# Mutating a nanobody against ArpU

The starting design is a nanobody (VHH) set against loops and helices of the putative autolysin regulatory protein ArpU. All structures and binding outcomes here are computed rather than measured.

Target sequence: MQLLREVDFKQTRCNARDVLKNFRRLERMAGRSLIDIKSPIITDMPKAPKHGNKAEDAIIQMMDIEAERDAILAALMALSLISRQILYYSFCVPDSFSNYRISREVGYSERSIQRMKSEALIEFAEAYKHGRIIAYK

Starting nanobody: EVQLVESGGGLVQPGGSLRLSCAASGRGFERYAMGWFRQAPGQEREFVALIGAFAGRTDYSDSAKGRFTISRDNAKNTVYLQMNSLKPEDTGVYFCAAQRLRRARIEYWGQGTQVTVSS

Predicted structure:
């Protein structure tokens, strides 16, 4: 007896990577959030950078960009600390860390990081926007 | 390893409400999709509702839609089934179930809690 539909794990991880890789672009456009990824505490704070005196459409677009950045952060904060650290270092920092560098930062072997990253991408897909990016066969 | 314990069952009149709880023990509760099944005497277990891992998508059987609401509190390792507008055909033993997304089958079941809807 099963509870869940059969998942396409390869496609689901692909979708999760695409969403996570977008974070840097969103952060550049909307400004940096003050949320500490190493902490369970989430803080929404006003940002200093603005597009100047742009049209009303530009203000609405900025709100959408901020909402998407925050949706990614909310999904990351739903994961265990180690899972979100691995994903954040892999996809969200300006110079994406190699598995070797991540292994030095968090204290696990490169093989463990690869396995844990693969698992964390599925967890992210489950947490992000109520599982919207999960692909099914 | 996860152990599931249901509570909140009982006798209720038609049109009444009950809230079932399923307390989970063990690590990683948030990683499990959680569900409710029910079984009337002489019948097979039937799906009632599910909620995906973390804060995932909900889904319901046709008989549950609009009357039942599944929710979860990951901080308390608990899943809930709010049952409204209860009917005699809702009578049965309600089971909590847990499955990780990467598994092909339900991994853990609770012992069940009796719900009886009778005038």
């Amino acid at each position: 007896m099963q509870l869940l539909r059969e998942v396409d794990f390869k496609q689901t991880r692909c979708n999760a990577r695409d969403v996570l890789k977008n974070f840097r672009r969103l952060e550049r456009m909307a400004g940096r959030s003050l949320i500490d990824i190493k902490s369970p505490i989430i803080t929404d704070m006003p940002k200093a950078p603005k597009h100047g005196n742009k049209a009303e459409d530009a203000i609405i677009q900025m709100m959408d960009i901020e909402a998407e950045r925050d949706a990614i952060l909310a999904a990351l904060m739903a994961l265990s600390l180690i899972s979100r650290q691995i994903l954040y270092y892999s996809f969200c920092v300006p110079d994406s860390f190699s598995n070797y560098r991540i292994s030095r930062e968090v204290g696990y072997s490169e093989r463990s990081i690869q396995r844990m990253k693969s698992e964390a991408l599925i967890e992210f897909a489950e947490a992000y926007k109520h599982g919207r990016i999960i692909a099914y066969k | 390893e996860v152990q599931l314990v249901e509570s909140g069952g009982g006798l209720v009149q038609p049109g009444g409400s009950l809230r079932l709880s399923c307390a989970a023990s063990g690590r990683g509760f948030e990683r499990y999709a959680m569900g409710w099944f029910r079984q009337a005497p002489g019948q097979e277990r039937e799906f009632v509702a599910l909620i995906g891992a973390f804060a995932g998508r909900t889904d319901y059987s046709d008989s549950a839609k609009g009357r039942f609401t599944i929710s979860r509190d990951n901080a308390k390792n608990t899943v809930y089934l709010q049952m409204n507008s209860l009917k005699p055909e809702d009578t049965g033993v309600y089971f909590c179930a847990a499955q990780r997304l990467r598994r092909a089958r339900i991994e853990y079941w609770g012992q069940g809690t009796q719900v009886t809807v009778s005038s």

Numbering is sequential along each chain, not by an antibody scheme, and residues are the binder's unless marked as the target's.

The target's N-terminal Met1, Leu3 and Leu4 rest on a largely hydrophobic surface formed by the binder's Ala33, Phe37, Phe47, Leu50, Gln99, Ile106 and Trp109. Phe54 and Leu101 pack against target Glu126 and its surroundings, while Arg31 forms a salt bridge with target Glu123. Each variant is made from the best design so far and compared with it.

## Glutamate 30 to arginine, arginine 102 to tyrosine, arginine 103 to aspartate

How would these mutations change engagement with the target?

Result: Predicted engagement strengthens greatly, and all three are carried forward. In CDR3, Arg102 sits near the like charge of target Arg13. Tyrosine removes that likely repulsion, keeps the packing on target Phe9 and adds target Ile122. In CDR1, Arg30 gains a hydrogen bond to the backbone of target Ala78, and Arg31 adds a salt bridge to target Glu126. Position 103 has no stable contact either way. No single mutation can take the credit.

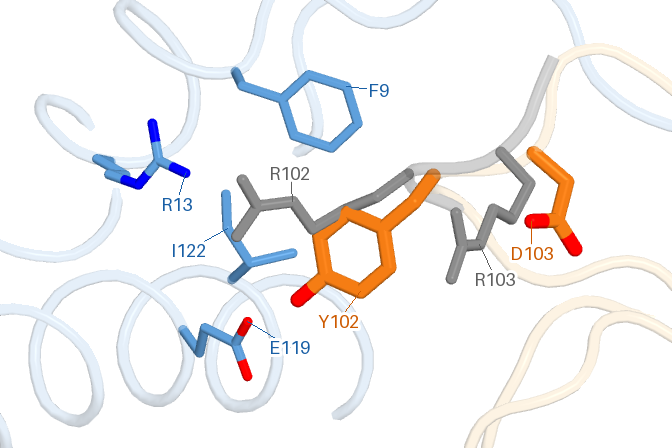
Arginine 102 to tyrosine and arginine 103 to aspartate, with old side chains gray, new ones orange, and target Phe9, Arg13 and Ile122 blue. Here and below, any dashes link polar atoms that lie close in one sampled model; only those that persist from model to model count as bonds in the text.

## Alanine 53 to histidine, arginine 57 to glutamine, alanine 97 to isoleucine, leucine 101 to tyrosine

Is this variant worse at binding than the best design so far?

Result: Yes, it is predicted to be far worse, with no reliable placement. Beforehand, CDR3's Leu101 nestles among target Val7, Phe9, Glu126 and Ile134, and CDR2's Ala53 lies against target Glu126. Larger rings may crowd both sites.

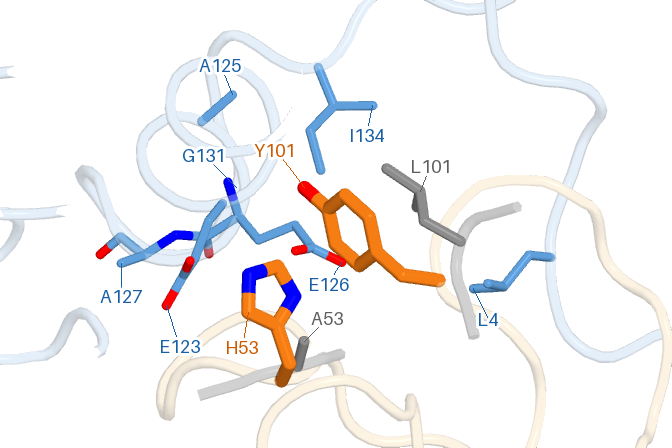
Leucine 101 to tyrosine and alanine 53 to histidine, overlaid on the earlier pose by target Glu126 and Ile134.

## Arginine 30 to glutamate, glutamine 99 to arginine, leucine 101 to glycine, isoleucine 106 to proline

Do these mutations weaken binding?

Result: Yes, modelled binding drops sharply, and the complex becomes uncertain. Glycine discards Leu101's hydrophobic side chain. Gln99 and Ile106 hydrogen-bond to the target's N-terminal backbone, an arrangement that a long arginine or a proline, lacking an amide hydrogen, could upset.

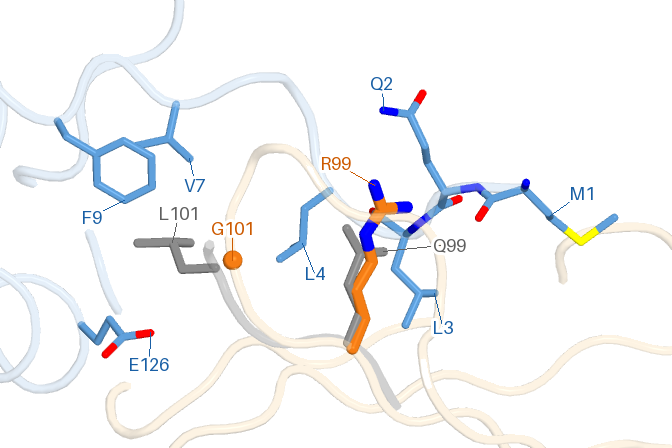
Glutamine 99 to arginine and leucine 101 to glycine, overlaid on the earlier pose by target Leu3, Leu4 and Val7.

## Leucine 50 to isoleucine, leucine 101 to glutamate, tyrosine 102 to phenylalanine

How would engagement respond to these mutations?

Result: It is predicted to weaken greatly. No dependable structure emerges, but glutamate at 101 would put a negative charge among hydrophobic residues and beside target Glu126, plausibly costing more than the two conservative mutations.

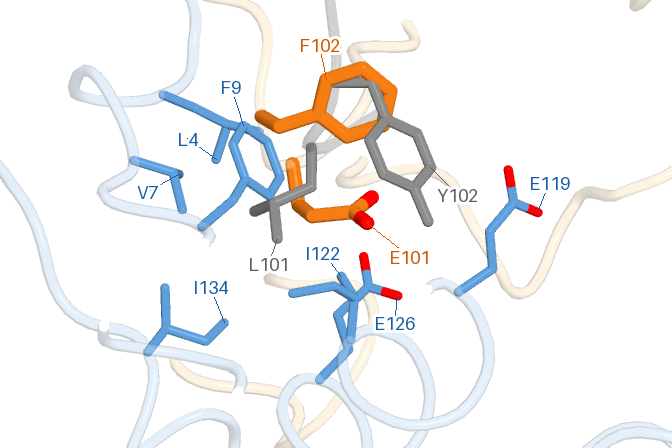
Tyrosine 102 to phenylalanine and leucine 101 to glutamate, overlaid on the earlier pose by target Phe9 and Glu126.

## Glycine 35 to tyrosine, alanine 55 to glutamine, glycine 56 to alanine

Does this variant bind less well than the best design so far?

Result: Yes, its computed binding is much poorer and its position unresolved. Gly35 just brushes target Leu3, so tyrosine may lack room. The other mutations could distort CDR2 where Ala55's backbone hydrogen-bonds to target His130.

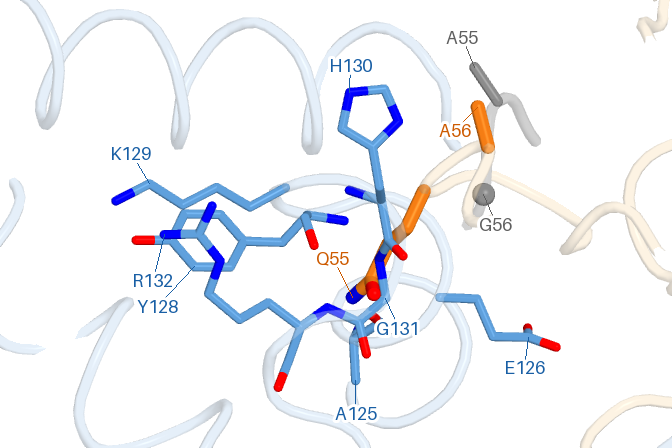
Alanine 55 to glutamine and glycine 56 to alanine, overlaid on the earlier pose by target His130.

## Arginine 57 to isoleucine, leucine 101 to tyrosine, tyrosine 102 to valine, alanine 104 to tryptophan

Does this combination weaken binding?

Result: Yes, predicted binding falls steeply, leaving no trustworthy pose. Tyrosine may overfill Leu101's site, and tryptophan adds great bulk where Ala104's backbone bonds to target Gln2. The effects at 57 and 102 cannot be separated from these.

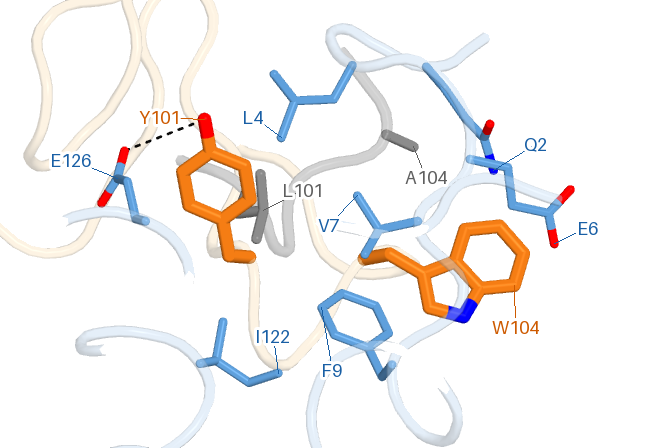
Leucine 101 to tyrosine and alanine 104 to tryptophan, with target Gln2, Val7 and Phe9.

## Arginine 31 to lysine, leucine 50 to valine, tyrosine 102 to phenylalanine

What would these mutations do to engagement?

Result: Modelled engagement weakens greatly, with no clear docking position. Lysine may not span target Glu123 and Glu126 as arginine's broad guanidinium group does. Valine has less reach toward target Leu3, and phenylalanine lacks tyrosine's hydroxyl. Even conservative mutations can be costly together.

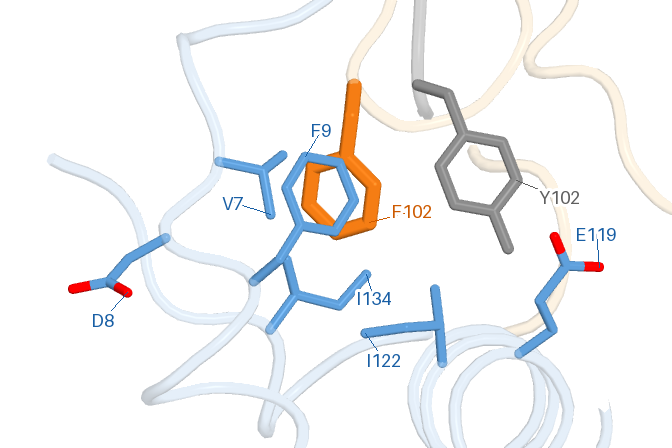
Tyrosine 102 to phenylalanine, overlaid on the earlier pose by target Phe9, Glu119 and Ile122.

## Glycine 35 to valine, arginine 57 to glutamate, tyrosine 102 to phenylalanine, isoleucine 106 to leucine

Is this a poorer binder than the best design so far?

Result: Yes, it is predicted to be far poorer, and its contacts cannot be assigned. Gly35 and Ile106 both border target Leu3, so reshaping them may spoil its fit. Glutamate also reverses the charge where Arg57's backbone pairs with that of target His130.

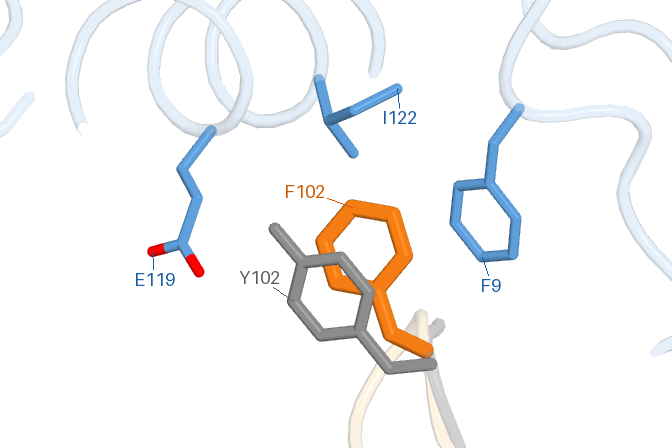
Tyrosine 102 to phenylalanine, superimposed on the earlier pose with target Phe9 and Ile122.

## Arginine 31 to tyrosine, alanine 33 to valine, alanine 53 to leucine, leucine 101 to phenylalanine

Do these mutations weaken binding?

Result: Yes, computed binding is much weaker. The binder shifts to another pose, with Tyr31 on target Glu27, Arg69 and Leu73, and Leu53 and Phe101 on target Leu73 and Met77. Losing Arg31's salt bridges while enlarging three packed side chains probably makes the original site untenable.

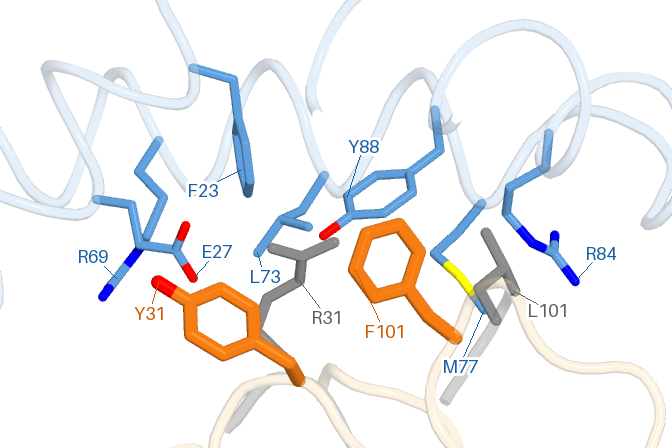
Leucine 101 to phenylalanine and arginine 31 to tyrosine, with the earlier binder overlaid on the variant's pose by target Arg69, Leu73 and Met77.

## Glycine 35 to asparagine, phenylalanine 54 to valine, alanine 97 to valine

How would this set change engagement?

Result: Predicted engagement is far weaker, without a convincing pose. CDR2's Phe54 spreads over target Ala78, Glu123, Glu126 and Ala127, a patch valine is probably too small to cover. The other mutations add bulk beside target Leu3.

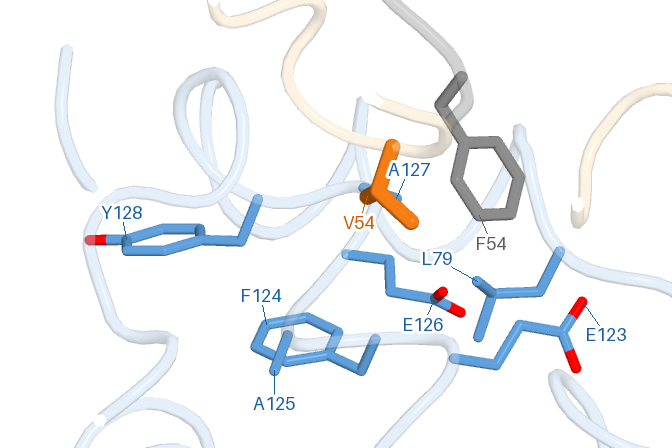
Phenylalanine 54 to valine, overlaid on the earlier pose by target Glu123, Glu126 and Ala127.

## Alanine 55 to serine, tyrosine 102 to phenylalanine, aspartate 103 to arginine, isoleucine 106 to valine

Is this variant worse at binding than the best design so far?

Result: Yes, it is predicted to be worse. Val106 keeps the backbone bond to target Met1 but stops packing on target Met1 and Gln2. Phe102 moves from target Phe9 toward target Glu119 and Glu123, and Arg31 loses its bridge to target Glu126. New packing by Ser55 apparently fails to compensate.

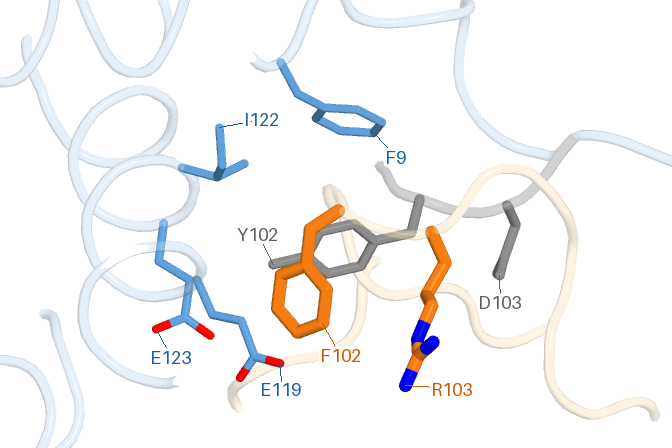
Tyrosine 102 to phenylalanine and aspartate 103 to arginine, with target Phe9, Glu119 and Ile122.

## Glycine 52 to histidine, alanine 55 to serine, tyrosine 102 to valine, glutamate 107 to glutamine

Does this combination weaken binding?

Result: No, predicted binding strengthens greatly, and all four mutations are carried forward. In CDR3, Glu107 has no stable contact, whereas Gln107 hydrogen-bonds to the backbone of target Met1 and Leu3 and packs against target Gln2 and Leu3. An amide can donate hydrogen bonds that a carboxylate cannot, which may explain part of the gain.

Val102 sits against target Glu119 and Ile122, Ser55 rests on target His130, and His52 only grazes target Leu4. Arg31 loses its bridge to target Glu126 here too, so that bridge seems dispensable.

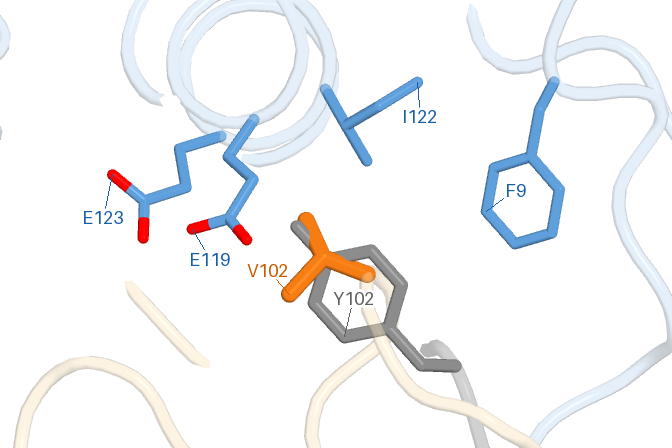
Tyrosine 102 to valine, with target Phe9, Glu119, Ile122 and Glu123.

## Arginine 30 to asparagine, glycine 35 to alanine, leucine 50 to methionine, alanine 104 to glycine

How would these mutations affect engagement?

Result: Computed engagement weakens greatly. Ala35 gains packing on target Leu3, but Met50 lacks leucine's contact with target Leu4. Arg100 loses salt bridges to target Glu119 and Glu123, and Arg57 its bond to target His130. Flexible glycine may let CDR3 rearrange, and a new bridge from Arg105 to target Glu6 does not appear to offset the losses.

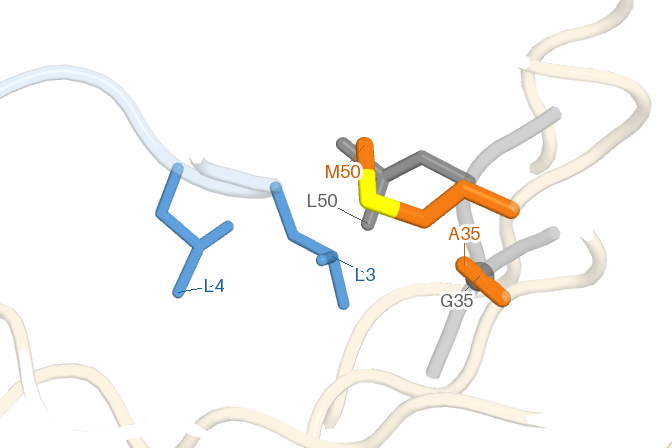
Leucine 50 to methionine and glycine 35 to alanine, with target Leu3 and Leu4.

## Leucine 50 to phenylalanine, alanine 53 to serine, arginine 57 to leucine, leucine 101 to tyrosine

Does this variant bind less well than the best design so far?

Result: Yes, modelled binding is far worse, and the placement is unreliable. Leucine's side chain cannot replace Arg57's hydrogen bond to the backbone of target His130. Aromatic rings at 50 and 101 may also crowd target Leu4, which both leucines contact.

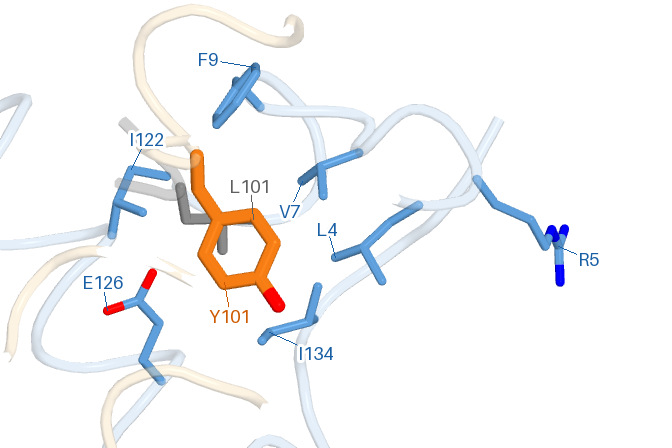
Leucine 101 to tyrosine, with target Leu4, Val7, Ile122 and Glu126.

## Arginine 30 to lysine, glycine 35 to histidine, leucine 50 to aspartate, alanine 104 to leucine

Do these mutations weaken binding?

Result: Yes, a large loss is predicted, with no settled pose. Aspartate would offer a charge to target Leu3 and Leu4 in place of hydrophobic packing, while histidine at 35 may intrude on the same surface.

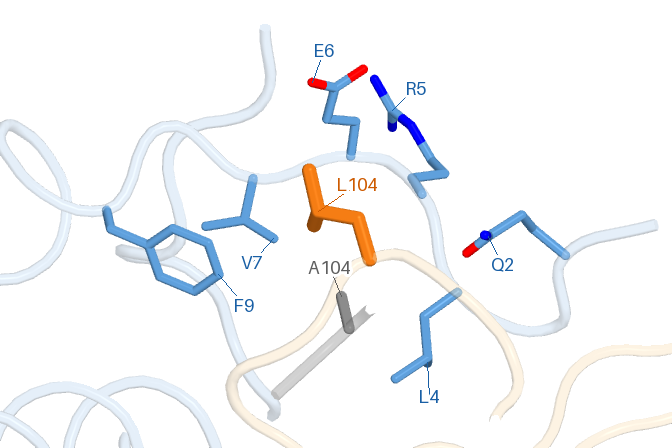
Alanine 104 to leucine, overlaid on the earlier pose by target Gln2, Val7 and Phe9.

## Arginine 31 to lysine, histidine 52 to arginine, valine 102 to tyrosine, alanine 104 to glycine

How would engagement change with this set?

Result: It is predicted to weaken greatly. Lys31 keeps the bridge to target Glu123, and Tyr102 still meets target Glu119 and Ile122, so local contacts explain little. However, Arg100 again loses both salt bridges. Both Gly104 variants share that loss, suggesting, without proving, that Ala104 helps hold CDR3 in shape.

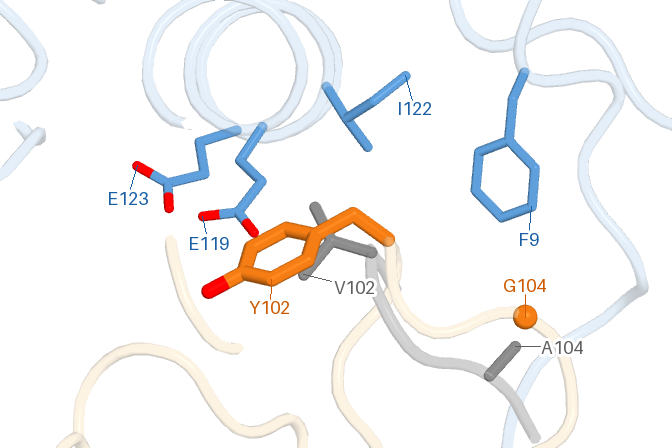
Valine 102 to tyrosine and alanine 104 to glycine, with target Phe9, Glu119 and Glu123.

## Alanine 33 to lysine, glutamine 99 to histidine, valine 102 to threonine

Is this a poorer binder than the best design so far?

Result: Yes, its predicted binding is far poorer and its orientation uncertain. Lysine brings length and charge where Ala33 meets target Leu4. Histidine may miss Gln99's hydrogen bonds to target Gln2 and Leu4, and threonine adds polarity beside target Ile122.

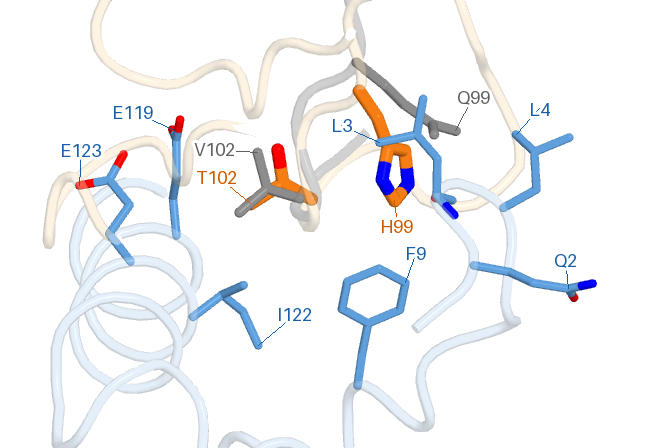
Glutamine 99 to histidine and valine 102 to threonine, with target Gln2, Leu4 and Ile122.

## What this target wants from a binder

The best design overall carries Arg30, His52, Ser55, Val102, Asp103 and Gln107. Its interface is confidently modelled, and its predicted binding is far better than the starting design's.

Final nanobody: EVQLVESGGGLVQPGGSLRLSCAASGRGFRRYAMGWFRQAPGQEREFVALIHAFSGRTDYSDSAKGRFTISRDNAKNTVYLQMNSLKPEDTGVYFCAAQRLVDARIQYWGQGTQVTVSS

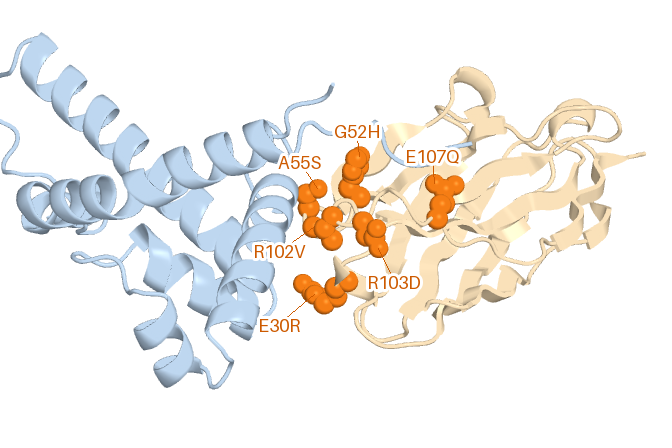
The final complex, with the target pale blue, the binder pale orange and side chains that differ from the start as orange spheres.

The predictions favor holding the target's N-terminus in two ways. Hydrophobic Ala33, Phe37, Phe47, Leu50 and Trp109 receive its side chains, while the amides of Gln99 and Gln107 bond to its backbone. On the acidic helix, they favor Arg31 and Arg100 for salt bridges, aromatic Phe54 and aliphatic Leu101 for packing, and an uncharged residue such as Val102 against target Ile122. Ser55 and Arg57 hold target His130.

The predictions disfavor enlarging Gly35, shrinking Phe54, putting glycine at 104, placing charges against the target's leucines, and making Leu101 aromatic, acidic or glycine. Because every variant combines mutations, these preferences remain inferences about individual positions.